# Designing an antibody against a YorD domain protein

The antibody Fv in this study covered a surface of strands and loops on a bacteriophage SP-beta YorD domain-containing protein from Cohnella. That surface mixed aromatic and aliphatic side chains with charged ones and exposed backbone. Every structure and every effect on binding described here came from computation, not experiment.

Target sequence: MKEAIIADLNGKYQEPTIVPDEQTGVTPIYAAPEPPEEGEEPEEKEPEVIGYIVAEKVPDGLYLPRWDFINSEWIEGLTQEEIDAIRNAPQPVTSEQRIAELETANGNLRSDNLTLMEAVAELYEMILAGGAA

Starting antibody: VH: DVQLQESGPSLVKPSQTLSLTCSVTGDSNKNGISSWIRKFPGNRLEYMGFVYQDGYAEYNPSLKSRISITRDTSKNQYYLDLNSVTTEDTATYYCANNFGKYWGQGTLVTVSA VL: DIVLTQSPATLSVTPGNSVSLSCRASQSVDSDLHWYQQKSHESPRLLIKYASYPMSGIPSRFSGSGSGTDFTLSINSVETEDFGMYFCQQNYKNPFTFGGGTKLEIK

The predicted pose of the binder on its target:
Amino acid sequence: MKEAIIADLNGKYQEPTIVPDEQTGVTPIYAAPEPPEEGEEPEEKEPEVIGYIVAEKVPDGLYLPRWDFINSEWIEGLTQEEIDAIRNAPQPVTSEQRIAELETANGNLRSDNLTLMEAVAELYEMILAGGAA
Amino acid sequence: DVQLQESGPSLVKPSQTLSLTCSVTGDSNKNGISSWIRKFPGNRLEYMGFVYQDGYAEYNPSLKSRISITRDTSKNQYYLDLNSVTTEDTATYYCANNFGKYWGQGTLVTVSA
Amino acid sequence: DIVLTQSPATLSVTPGNSVSLSCRASQSVDSDLHWYQQKSHESPRLLIKYASYPMSGIPSRFSGSGSGTDFTLSINSVETEDFGMYFCQQNYKNPFTFGGGTKLEIK
Repeated sequence: MKEAIIADLNGKYQEPTIVPDEQTGVTPIYAAPEPPEEGEEPEEKEPEVIGYIVAEKVPDGLYLPRWDFINSEWIEGLTQEEIDAIRNAPQPVTSEQRIAELETANGNLRSDNLTLMEAVAELYEMILAGGAA
Repeated sequence: DVQLQESGPSLVKPSQTLSLTCSVTGDSNKNGISSWIRKFPGNRLEYMGFVYQDGYAEYNPSLKSRISITRDTSKNQYYLDLNSVTTEDTATYYCANNFGKYWGQGTLVTVSA
Repeated sequence: DIVLTQSPATLSVTPGNSVSLSCRASQSVDSDLHWYQQKSHESPRLLIKYASYPMSGIPSRFSGSGSGTDFTLSINSVETEDFGMYFCQQNYKNPFTFGGGTKLEIK
């Protein structure tokens, strides 16, 4: 068994699947036949192709793999403009920066929680003192 | 290095079945779609249909009642059968793989009494 | 059926000049539009796949553009070997269809 890719009608990568090791190339995926309406006889219909199983390895480095049915290979499915937009997006913070931000946020929440607990304790003491007074 | 060659009769009588064979040599095209296309006098091209790797075929609806496209992967061949031909079926017939990446040389078929 | 209308039907050009060939689809074919060249007594030759992607070995003077319904094949600095018929073709919806062609001829 080996990995293969389910692609849509346009050849765009959708999800991985598993096929026999000997399977290669492209196989259509057919829609399930619609059940006949009540009282109708089943009609013999040609199956509808809704996608493809592509038993060819996806190369590294593609932003959105798209199957090229003419060259029988995976190609880049994004335009250069779309790729440039991704590359020009704000750089995500490093894991170290994110950890530091989360640790700061966590510290602030701990401090707020302690402040609230102290306020609740003071109110509880006031209730007790008011009942005695 | 894929090469395609059409073979079959060059003259067919009306009402008969036109049968052509496309032989594929070079690298086997296990990933490809196999097609038949014809060119009428006057430079009009018609996509007749194609067959997927698993043997399922899709046809031009205008031909659906009379066309059959089949394949034999063990022989690296695929076939066109066109039933009930008329003189309007006179054309140069091409086989093509991978939706037109590779073409045969074409074969002129004349339908005449 | 999706009708592909090519214009002009005939284009006369002096070698060295640049030209553009038009293909208009009756409904959107996204980018599933391909350009072929066919010279006299030859089989069609795929030049540009998916509207804008040249096939391997095609001279760089050929380029394609467009999506949806309006498509253009451009030939910069036409050479004598470029004369012949040019067809657009869509694989978006069965039946697949060809345009009527543009004949590129020497002026």

Residues are numbered sequentially along each chain, not by an antibody convention. Each design was built on the baseline, the best sequence up to that point, and compared with it.

## 1. Light-chain position 49

With arginine in place of light-chain framework residue Lys49, the antibody was predicted to bind better. Lysine had packed against target Asp68 and Ile70 and formed a salt bridge with Asp68. Arginine kept these contacts, reached Asn71 and added a salt bridge to Glu73. Its broad guanidinium group probably suited a site with two carboxylates.

Elsewhere, light-chain Asp32 paired with target Arg66, while heavy-chain Asn98 lost its hydrogen bonds. This design became the baseline.

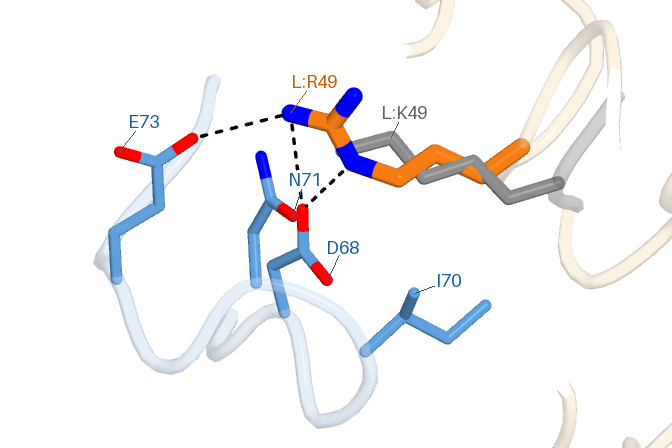
Arginine (orange) in place of light-chain Lys49 (gray), with target Asp68, Ile70, Asn71 and Glu73 (blue). In every panel, a dashed line is a polar contact in that particular model; the text follows the consensus of the predictions, so the two can differ.

## 2. Light-chain position 50

Arginine in place of light-chain Tyr50, in CDR-L2, was predicted to bind worse. Tyrosine had lain against target Asp68, Ile70 and Ile75 and hydrogen-bonded to the Phe69 backbone. Arginine gave up all of that and sat against target Arg66, where the like charges probably repelled. Neighbouring light-chain Arg49 also lost its bridge to target Glu73. The swap was dropped.

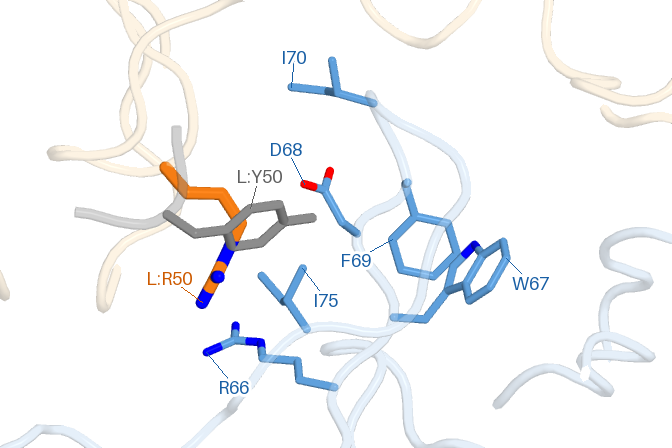
Arginine in place of light-chain Tyr50, with target Arg66, Asp68, Phe69, Ile70 and Ile75.

## 3. Heavy-chain position 98

Glycine in place of heavy-chain Asn98, in CDR-H3, left predicted binding about the same. In the baseline, asparagine only grazed target Phe69, Ile70 and Ser72, so removing its side chain apparently cost little. The baseline stood.

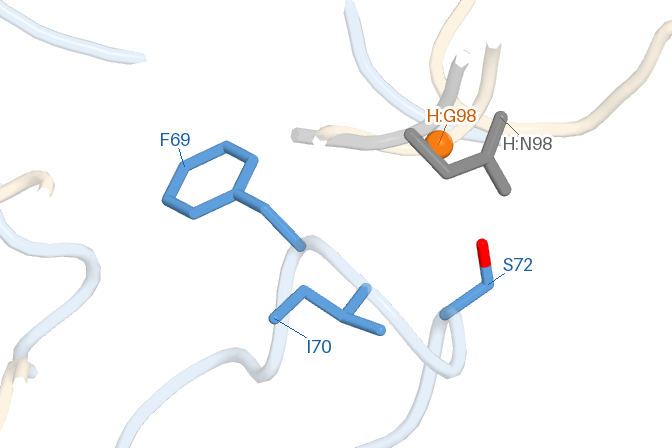
Glycine in place of heavy-chain Asn98, with target Phe69, Ile70 and Ser72.

## 4. Heavy-chain positions 52 and 99, light-chain position 49

This design put tryptophan in place of heavy-chain Tyr52, leucine in place of heavy-chain Phe99 and asparagine in place of light-chain Arg49. It was predicted to bind far worse.

Tryptophan reached target Val26 and Phe69 but lost the packing on Val49 and the hydrogen bond to the target's own Tyr52. Leucine only brushed target Phe69, which phenylalanine had packed against. Neutral asparagine traded two salt bridges for a hydrogen bond to target Asp68. Any of these could have contributed, and none was kept.

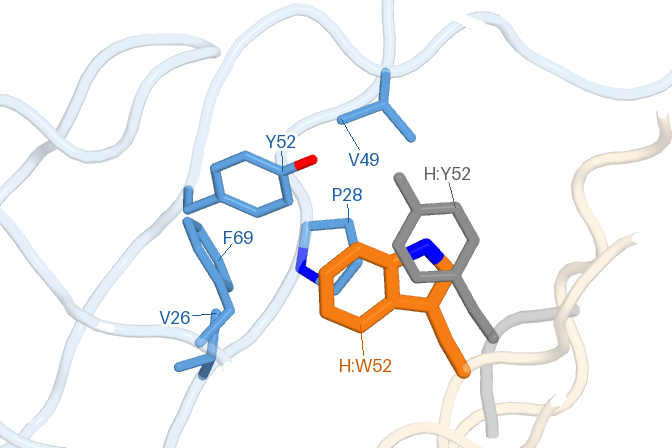
Tryptophan in place of heavy-chain Tyr52, with target Val26, Pro28, Val49, Tyr52 and Phe69.

## 5. Light-chain position 50

Given glutamine in place of light-chain Tyr50, the antibody was predicted to bind far worse. Glutamine made only glancing contact with target Arg66 and Ile75, losing both the ring's packing and the bond to the Phe69 backbone. Since it was uncharged, repulsion seemed not to be the only hazard at this position. Tyrosine stayed.

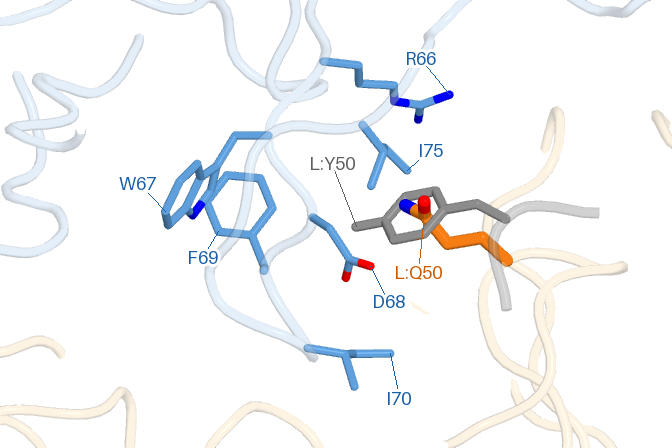
Glutamine in place of light-chain Tyr50, with target Arg66, Asp68, Phe69, Ile70 and Ile75.

## 6. Heavy-chain positions 31 and 54, light-chain position 50

Serine in place of heavy-chain Asn31, alanine in place of heavy-chain Asp54 and phenylalanine in place of light-chain Tyr50 were together predicted to bind far worse.

Position 31 had little contact to lose. Alanine, however, could not make aspartate's hydrogen bond to target Tyr30, and phenylalanine lost the Phe69 backbone bond and the packing on Ile75. Light-chain Asp32 also parted from target Arg66. The penalty could not be divided among the swaps, and all were discarded.

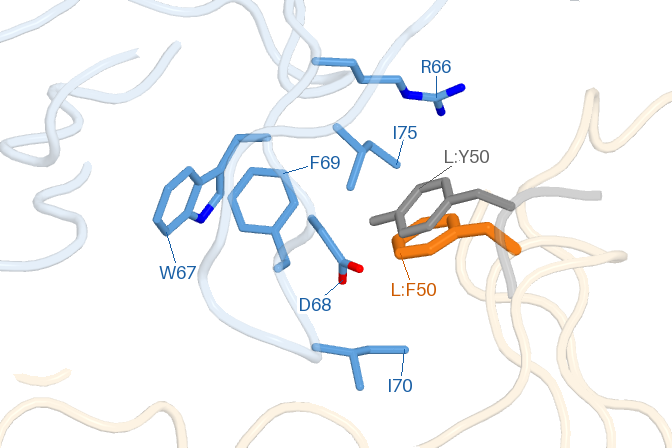
Phenylalanine in place of light-chain Tyr50, with target Asp68, Phe69, Ile70 and Ile75.

## 7. Heavy-chain positions 30, 57 and 101

The heavy chain received arginine in place of Lys30, phenylalanine in place of Ala57 and arginine in place of Lys101, and the result was predicted to bind far worse.

Position 30 lost a salt bridge to target Glu56. Arg101 packed against target Ile70 and Asn71 but lacked lysine's hydrogen bond to Asn71. Phe57 gained contact with target Glu46, while nearby heavy-chain Tyr52 and Tyr56 each lost an interaction, perhaps because the added bulk disturbed CDR-H2. The baseline was retained.

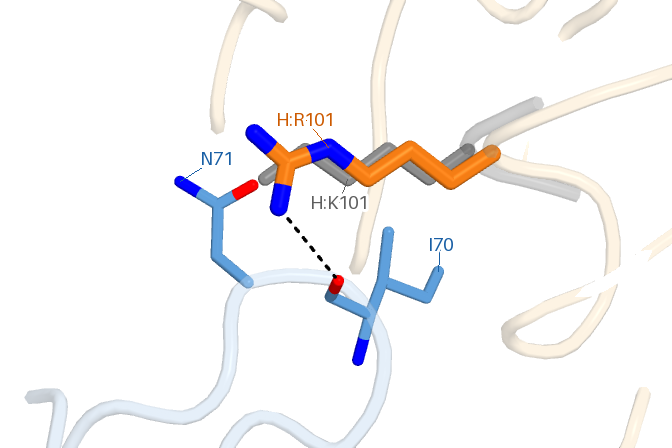
Arginine in place of heavy-chain Lys101, with target Ile70 and Asn71.

## 8. Heavy-chain position 52, light-chain positions 32 and 50

Phenylalanine in place of heavy-chain Tyr52, glycine in place of light-chain Asp32 and methionine in place of light-chain Tyr50 gave a design predicted to bind worse.

Each swap removed a polar interaction. Phenylalanine lost the hydrogen bond to target Tyr52, and glycine lost both the bond to Asn10 and the salt bridge to Arg66. Methionine packed on target Arg66, Asp68 and Ile75 but missed Ile70 and the Phe69 backbone. New hydrogen bonds from light-chain Asp30 and Ser31 to target Asn10 apparently did not compensate, and nothing was carried forward.

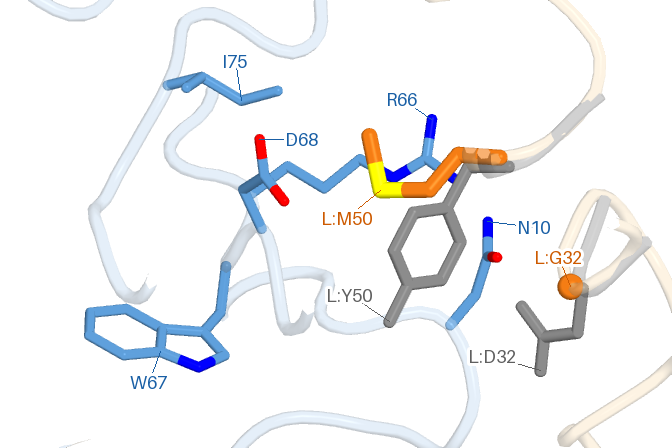
Methionine in place of light-chain Tyr50 and glycine in place of light-chain Asp32, with the old binder laid onto the new pose beside target Asn10, Arg66, Asp68 and Ile75.

## 9. Heavy-chain positions 31 and 56, light-chain position 32

Predicted binding was essentially unchanged with aspartate in place of heavy-chain Asn31, arginine in place of heavy-chain Tyr56 and glutamate in place of light-chain Asp32.

Aspartate gained a hydrogen bond to target Ser72. Arginine exchanged packing on target Pro47 and Val49 for a salt bridge to Glu46. Glutamate still bonded to target Asn10 but no longer paired with Arg66. Gains and losses may have cancelled, and the baseline remained.

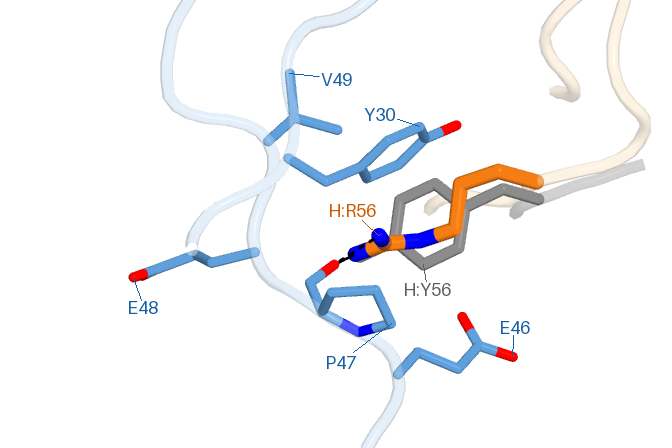
Arginine in place of heavy-chain Tyr56, with target Tyr30, Glu46, Pro47 and Val49.

## 10. Heavy-chain position 31, light-chain positions 31 and 91

A design with aspartate in place of heavy-chain Asn31, threonine in place of light-chain Ser31 and glutamine in place of light-chain Asn91 was predicted to bind better.

Where asparagine had merely skimmed target Val26, aspartate hydrogen-bonded to Ser72. Threonine turned a faint contact with target Arg66 into a hydrogen bond, and the longer glutamine just reached Phe69 and Ile70. Adding bonds without losing established ones plausibly explained the gain, though no swap was tested alone. All three entered the baseline.

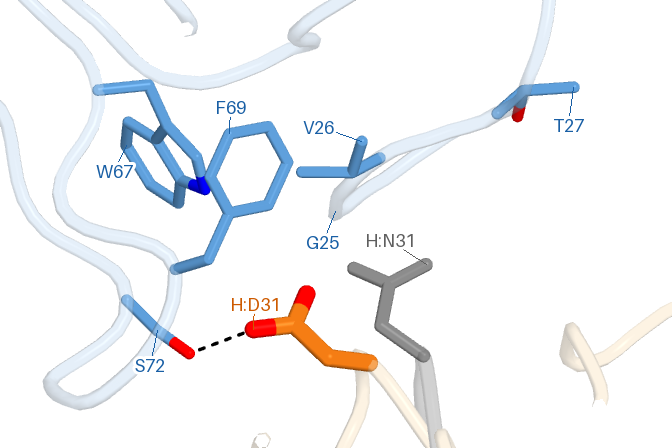
Aspartate in place of heavy-chain Asn31, with target Val26, Trp67, Phe69 and Ser72.

## 11. Light-chain position 50

On its own, phenylalanine in place of light-chain Tyr50 was predicted to bind worse. The ring kept all its packing against target Arg66, Asp68, Ile70 and Ile75, and only the hydrogen bond to the Phe69 backbone disappeared. This pointed to a real contribution from the hydroxyl, so tyrosine was kept.

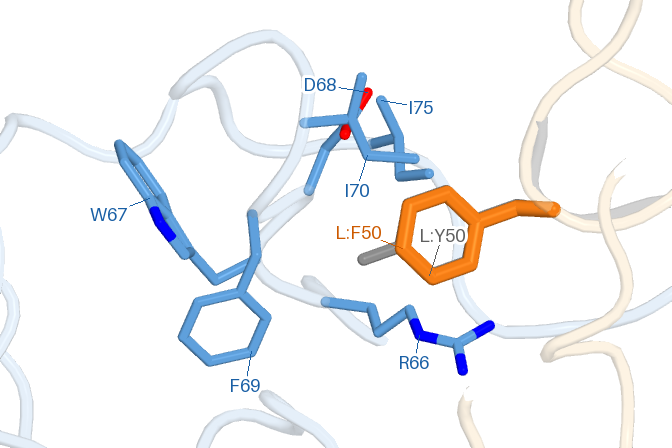
Phenylalanine in place of light-chain Tyr50, with target Arg66, Asp68, Phe69, Ile70 and Ile75.

## 12. Heavy-chain position 56

Phenylalanine in place of heavy-chain Tyr56, in CDR-H2, was predicted to bind about equally well. It preserved packing on target Tyr30, Pro47 and Val49 and lost the hydrogen bond to the Pro47 backbone. The same chemical change as in design 11 thus had no clear cost here, perhaps because water could replace this bond. The baseline did not change.

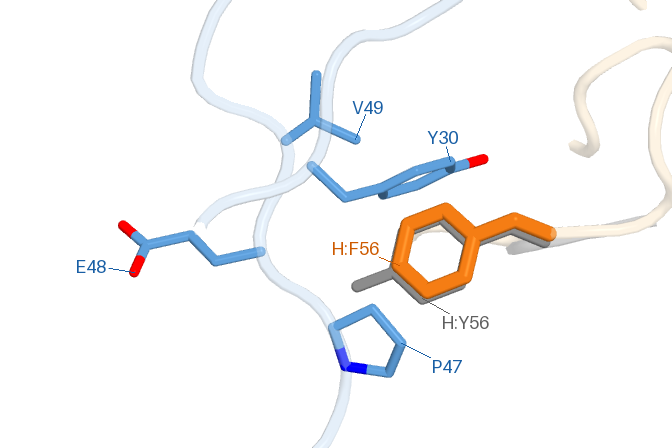
Phenylalanine in place of heavy-chain Tyr56, with target Tyr30, Pro47 and Val49.

## 13. Heavy-chain position 56, light-chain positions 53 and 92

With tryptophan in place of heavy-chain Tyr56, serine in place of light-chain Tyr53 and threonine in place of light-chain Tyr92, the antibody was predicted to bind far worse.

Tryptophan gained contact with target Glu46 but lost Val49 and the Pro47 backbone bond. Light-chain Tyr53 had packed on target Ile75 and bonded to the Glu76 backbone, while Tyr92 had packed on Asn10 and bonded to it through its own backbone. Neither smaller replacement held any steady contact. Those losses were a likely, though unisolated, cause, and the design was set aside.

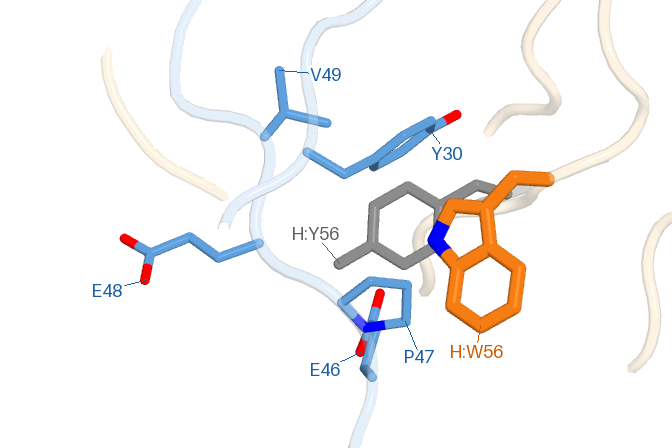
Tryptophan in place of heavy-chain Tyr56, with target Tyr30, Glu46, Pro47 and Val49.

## 14. Heavy-chain position 54

Glutamate in place of heavy-chain Asp54 made little difference to predicted binding. The longer acid kept the hydrogen bond to target Tyr30 and added packing on Pro28, suggesting that either length could serve. Aspartate was retained.

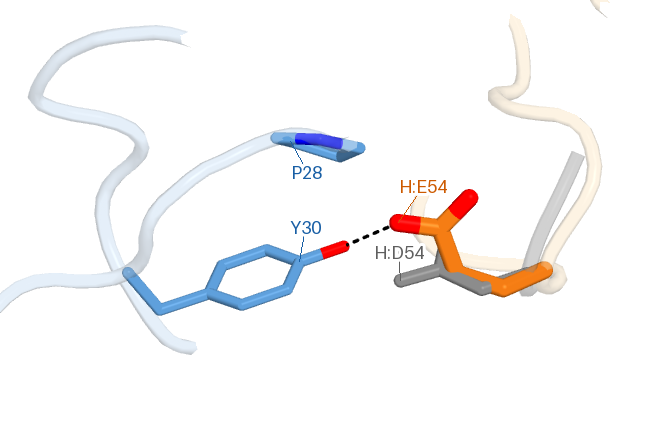
Glutamate in place of heavy-chain Asp54, with target Pro28 and Tyr30.

## What the target wanted from a binder

Design 10 was the best overall, carrying heavy-chain Asp31 and light-chain Thr31, Arg49 and Gln91. It had a confidently modelled interface and was predicted to bind far better than the starting antibody.

Final antibody: VH: DVQLQESGPSLVKPSQTLSLTCSVTGDSNKDGISSWIRKFPGNRLEYMGFVYQDGYAEYNPSLKSRISITRDTSKNQYYLDLNSVTTEDTATYYCANNFGKYWGQGTLVTVSA VL: DIVLTQSPATLSVTPGNSVSLSCRASQSVDTDLHWYQQKSHESPRLLIRYASYPMSGIPSRFSGSGSGTDFTLSINSVETEDFGMYFCQQQYKNPFTFGGGTKLEIK

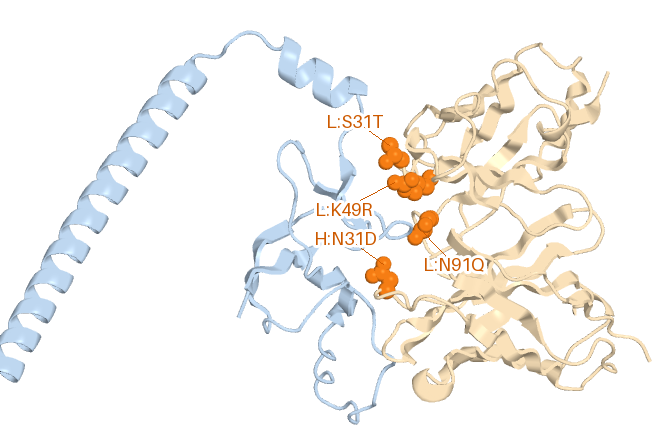
The final complex, with the target in pale blue, the antibody in pale orange and side chains that differ from the start as orange spheres.

The predictions favored a close fit to the target stretch from Arg66 to Glu76, around Ile70. The clearest preferences were light-chain Arg49, bridging target Asp68 and Glu73, and light-chain Tyr50, supplying both a ring for packing and a hydroxyl for the Phe69 backbone.

Combined swaps gave less certain support for hydrogen-bonding side chains at position 31 of both chains, tyrosines at heavy-chain 52 and light-chain 53 and 92, and heavy-chain Phe99 and Lys101. Other heavy-chain sites were more tolerant: position 54 accepted either acid, 56 accepted tyrosine or phenylalanine, and 98 accepted glycine.

The predictions argued against placing a positive charge beside target Arg66, replacing light-chain Tyr50 with any alternative tried, or giving up several established contacts at once.